The binder covered a largely helical surface of 8-oxo-dGTP diphosphatase from Roseobacteraceae, where small nonpolar residues lay among charged side chains, bordered by strands and loops. It met this surface with its second and third helices. All structures and binding effects described here were computed, and none has been checked by experiment.

Target sequence: MRDFSDFDGAKVAILKGARLVTILRDDTPDIPFPNMWDLPGGGRESGESAELCVLRELREELALRLEPDQLTWKKRYAEGRQGEHVTWFFVAEMPDLDEGGLRLGSEGQAWRMIDTERFLRMENAVPHLKARLAEYLGSRARGG

Starting binder sequence: SALEEFVSFVEKAAAEIEAEINPENYRKFRKAADEFLVIYARFRENFKGTEAARRILARMERLMDRVIKIFDHLRYLARNR

Predicted starting complex, target first:
Amino acid sequence: MRDFSDFDGAKVAILKGARLVTILRDDTPDIPFPNMWDLPGGGRESGESAELCVLRELREELALRLEPDQLTWKKRYAEGRQGEHVTWFFVAEMPDLDEGGLRLGSEGQAWRMIDTERFLRMENAVPHLKARLAEYLGSRARGG
Amino acid sequence: SALEEFVSFVEKAAAEIEAEINPENYRKFRKAADEFLVIYARFRENFKGTEAARRILARMERLMDRVIKIFDHLRYLARNR
């Protein structure tokens, strides 16, 4: 399976057991979902693949380096009236994540490890990302 | 059952926000849907494959698709405001 789709951006859920790497979005009216807990990721640059996009964002946002084969699940989402806004959602299960090595980049107010079920229940977590994560968690039970 | 009643409640909240997006419908939908996401994930994790479980799961899968679409639509509207 070769990813050749035009897309706008990519996000990744990085799971260390029952905990999730999150980033608190800037508190400014100039962006969508201000001051809400978000997952790492962002917009596509320079014709990169979805995998390269999210790996680049991890380096920029958290100083976190992953290899492409650590992205063990992905799904494409098409949004808008004609499906014109395409984004990818990746998951990386990282039981050995070195939390102490993470460094917040120039965007966002903070990063945290948040319990996955707490994230799903938080009013101030980005809603569509919670839904996508829940879909993964449901599908993971099938694979286990 | 309590699960079926909760699923019905989420379905009604989804229908309300699909019909009209306003702060009250949004708040009600978020509260219901956020809890549904946890319940759905737990149900799938503990799924035993009984006939009763299969019927409610099918209903919950359809609701999950619906919830995803509502959140994607709300995100789209937020980007255009």

The first design combined R30Q, L37E, A41T and F71Y in the binder and ranked far lower than the start. It could not be placed reliably on the target. L37 had rested against target K130, A131 and A134, so burying a charge there was a plausible cause, though the edits were not separated.

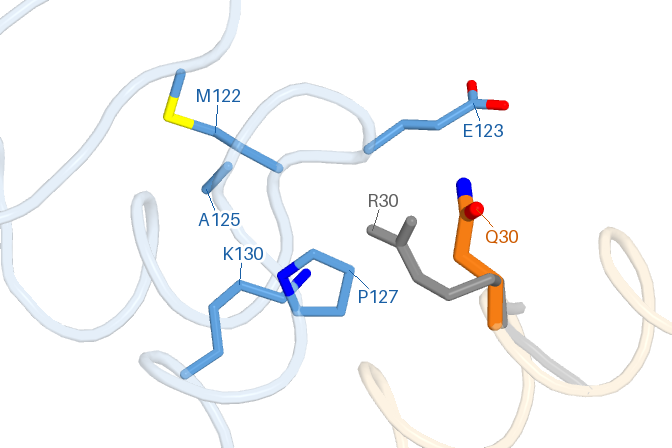
R30Q overlaid on the earlier pose near target E123, P127 and K130, with the old side chain gray, the new one orange and target residues blue. Only one of the repeated predictions is pictured each time, with dashes for its possible hydrogen bonds; the description keeps to bonds found in a majority of the models.

D34F, in the second helix, ranked far higher than the start and became the working design. Aspartate had formed a salt bridge with target K130, whereas phenylalanine lay against target R121, E123, P127 and K130. The ring's broad contact with proline and the carbon portions of the charged side chains probably outweighed the lost bridge. Binder R30 also switched to a salt bridge with target E123.

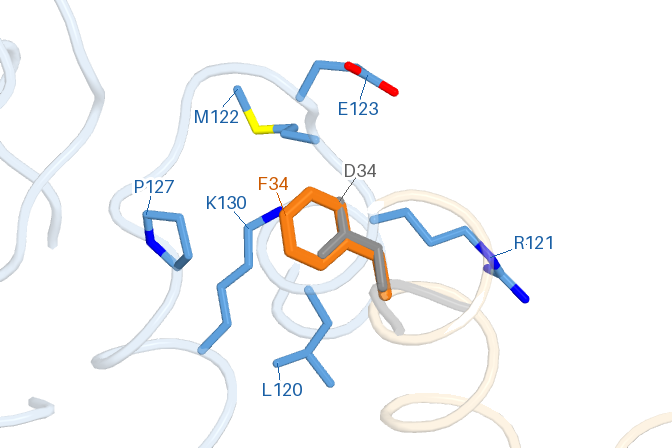
D34F among target R121, E123, P127 and K130.

With F34K, the design ranked far lower, and its binding position became uncertain. Lysine removed the ring and brought a positive charge to a site flanked by target R121 and K130, which likely repelled it.

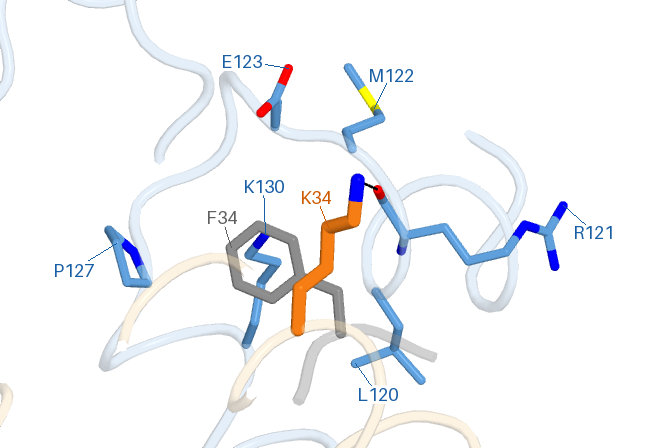
F34K beside target R121, E123, P127 and K130.

R30K, F34Y, F71S and R75Q together also ranked far lower, yielding no dependable model of the complex. Binder F71 had covered target P127 and H128, a patch that serine was probably too small to fill, but any of the other edits could have contributed.

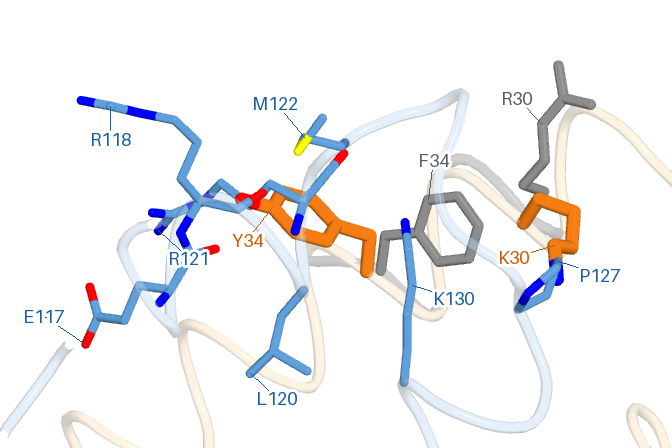
F34Y and R30K superimposed on the earlier pose, with target R121, P127 and K130.

A design carrying F9Y, F34D, M64L and D72S ranked higher, and all four edits entered the working design. Y9, in the first helix, had no lasting contact with the target. D34 regained its bridge to target K130, and R30 returned to its original contacts. In the third helix, L64 touched target E135, where methionine had also reached A134. S72 replaced a salt bridge to target R132 with a hydrogen bond and removed a negative charge beside target E79. Relief of that repulsion may have helped offset the loss of the ring, although no single edit could be credited.

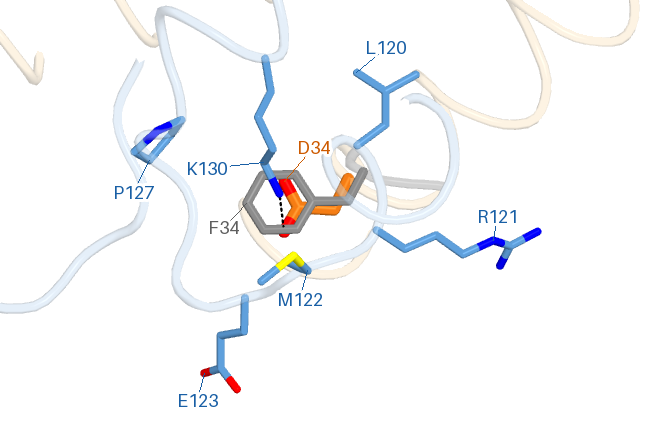
F34D with target R121, E123, P127 and K130.

D34N, R42T, Y76W and R79I left the rank about the same and were not kept. N34 held target K130 through a hydrogen bond in place of the salt bridge, while T42 gave up the bridge to target E117. W76 added contact with target E79, and I79 reached target P32. New packing may have balanced the lost charge pairs.

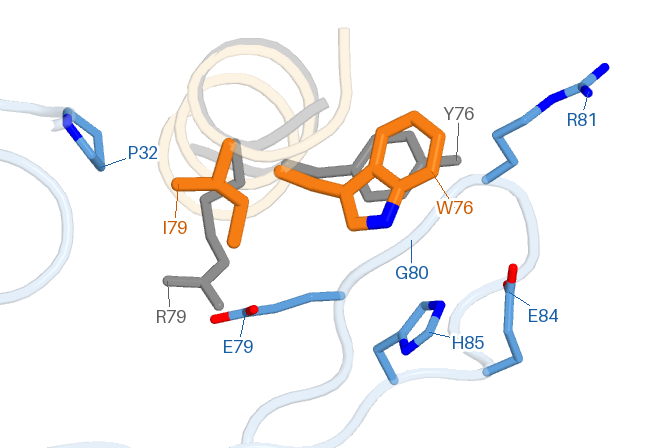
Binder edits Y76W and R79I near target P32, E79, G80 and H85.

On its own, D34M ranked far lower. Methionine touched target E123 and K130 but could not form aspartate's salt bridge, and it lacked the contacts with target R121 and P127 that phenylalanine had made. Being nonpolar was apparently not enough at this position.

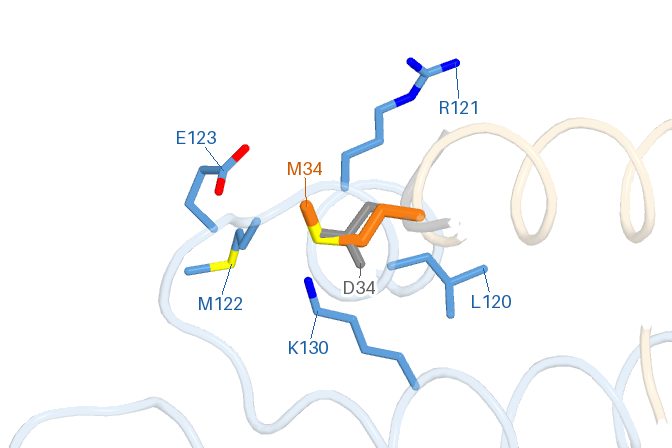
D34M next to target R121, E123 and K130.

F71M ranked about level with the working design, which retained phenylalanine. Both side chains sat against target P127 and H128, suggesting that a sizeable nonpolar group could serve here without being aromatic.

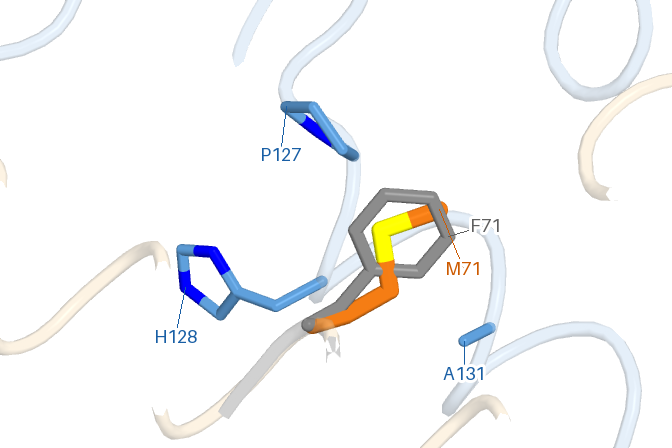
F71M facing target P127, H128 and A131.

The combination of D34E, L37I, L64Q and R79Q ranked far lower. It altered the binder's partners for target K130, A131, A134 and E135 all at once. The predicted arrangement was too uncertain to show which change mattered.

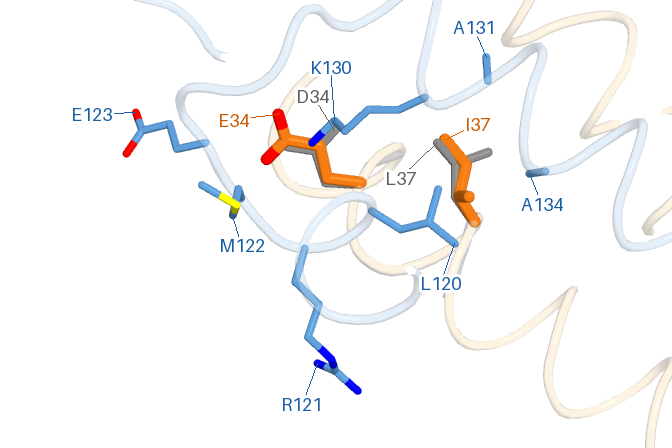
L37I and D34E mapped onto the earlier pose, near target K130, A131 and A134.

Next, L37I, R42L, I68N and F71H gave a design that ranked far lower. I37 and H71 kept the same target neighbors as their predecessors, but L42 lost the salt bridge to target E117. Where I68 had nestled against target Y77, A131 and E135, asparagine lost Y77 and hydrogen-bonded to E135. Since removing R42 had been tolerated in another combination, the more polar side chains at 68 and 71 were reasonable suspects.

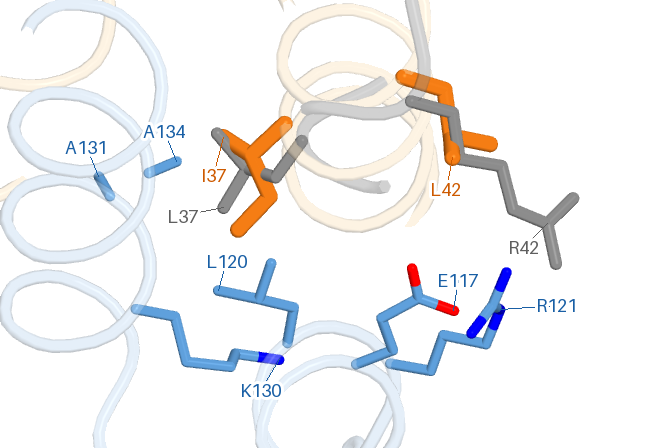
L37I and R42L with target E117, R121, K130, A131 and A134.

L37V, R42H, I68F and A78F likewise ranked far lower, with no trustworthy placement on the target. Valine may have underfilled the space left by L37, or phenylalanine may have crowded the site that I68 occupied against the target helix. Neither possibility was tested alone.

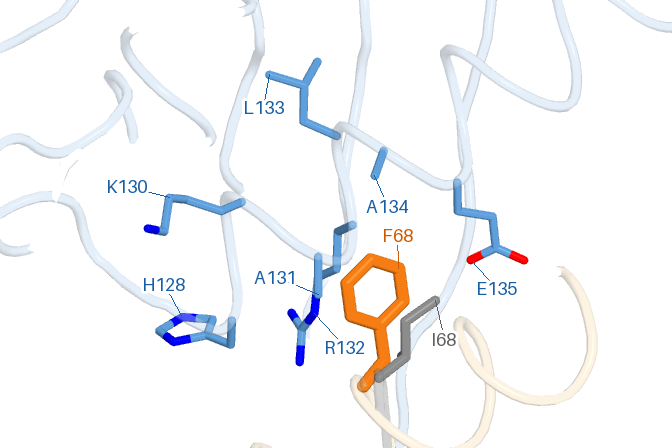
I68F overlaid on the earlier pose, beside target A131, R132 and E135.

E35D made little difference to the rank and was set aside. The shorter acid only grazed target R121, with which glutamate had formed a salt bridge, so that bridge appeared dispensable.

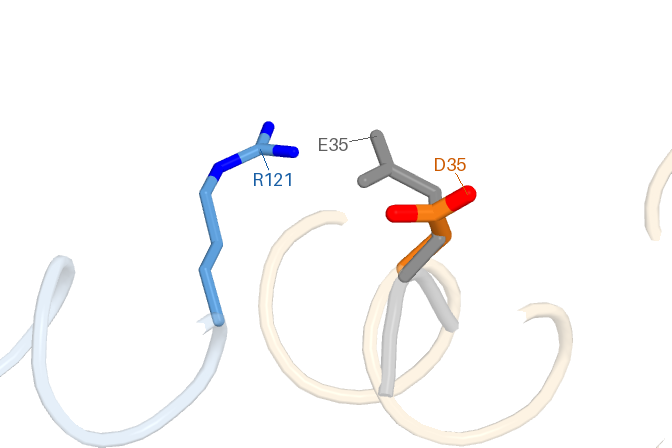
E35D opposite target R121.

The single edit R30M ranked far lower and left the binding position unresolved. Arginine had hydrogen-bonded to the backbone of target E123 and leaned on E123 and P127. Methionine's side chain cannot donate that bond, which suggested that this polar anchor mattered despite the nearby positive charge of target K130.

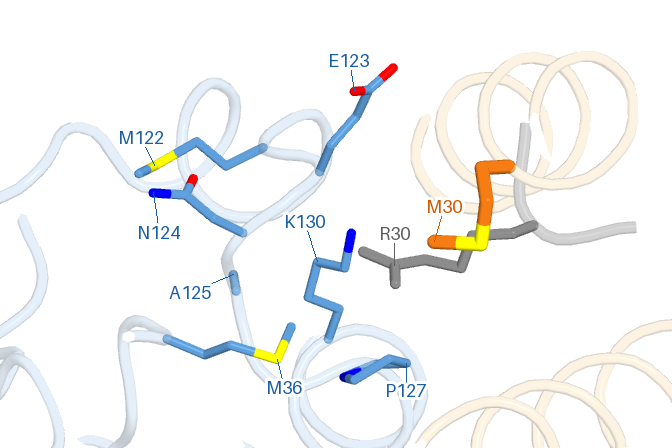
R30M near target E123, P127 and K130.

R75A, in the third helix, ranked higher and was carried forward. Alanine stayed in contact with target F33 and H128 while giving up a salt bridge to target E79 and a hydrogen bond to H128. Binder R79 took over the bridge, and binder Y76 gained contact with target E79 and E84. Removing the long side chain seemingly let its neighbors settle more favorably.

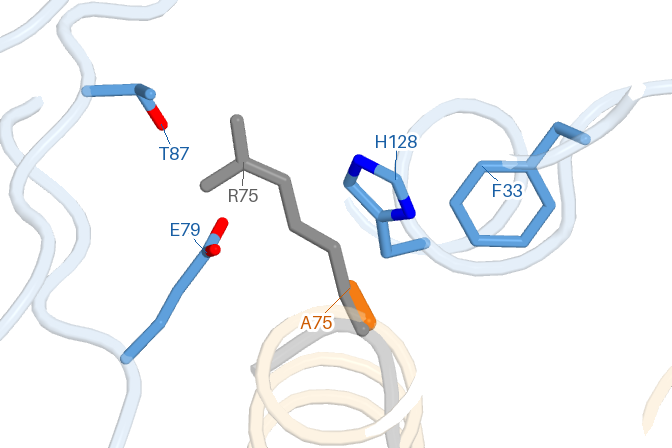
R75A among target F33, E79, T87 and H128.

At the binder's C terminus, R81K ranked about the same and was not adopted. Lysine lost arginine's hydrogen bond to the backbone of target I31 and found no stable partner, implying that this terminal contact contributed little.

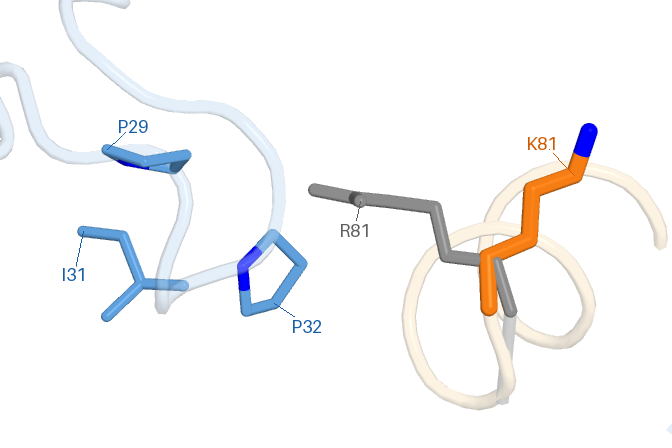
Binder edit R81K beside target P29, I31 and P32.

A design with D34E, V38S, Y40F and A78N ranked far lower. E34 preserved the bridge to target K130, while F40 and N78 still touched target G138 and F33, respectively. The clearest loss was at position 38, where valine had contacted target E117, L120 and R121 and serine reached only R121. Binder R30 also slipped off target P127. Reduced packing was a likely cause, though it could not be assigned to one edit.

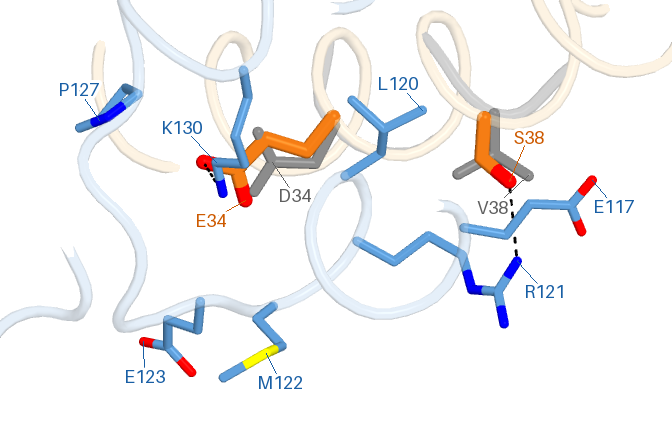
D34E and V38S with target E117, L120, R121 and K130.

The best design overall was the one produced by R75A, which ranked far higher than the start in predicted binding. It carried F9Y, M64L, D72S and R75A, with position 34 back at its original aspartate.

Final binder sequence: SALEEFVSYVEKAAAEIEAEINPENYRKFRKAADEFLVIYARFRENFKGTEAARRILARMERLLDRVIKIFSHLAYLARNR

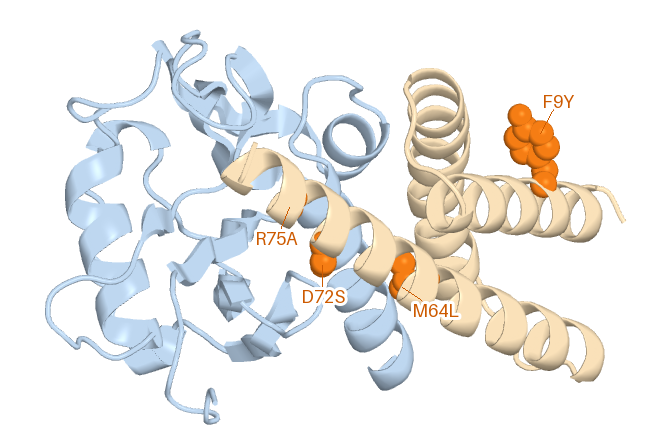
The whole final complex, with the target pale blue, the binder pale orange and side chains that differ from the start as orange spheres.

The predictions favored a binder with nonpolar side chains against the target's helices: L37 on target K130, A131 and A134, V38 by target L120, I68 by target Y77 and A131, and phenylalanine or methionine at 71 over target P127 and H128. Designs that made these positions polar ranked far lower, although each carried other edits too.

Around that center, the models preferred arginine at binder position 30, bonded to target E123. Position 34 suited either an aspartate paired with target K130 or a broadly packed phenylalanine, which ranked far higher in the direct comparison but was not tried with the later edits. Near target E79, they favored alanine at binder position 75 and, less certainly, serine at 72, with binder Y76 and R79 engaging the target's strands and loop. The clearest substitutions to avoid, by these predictions, were methionine at 30 and lysine or methionine at 34.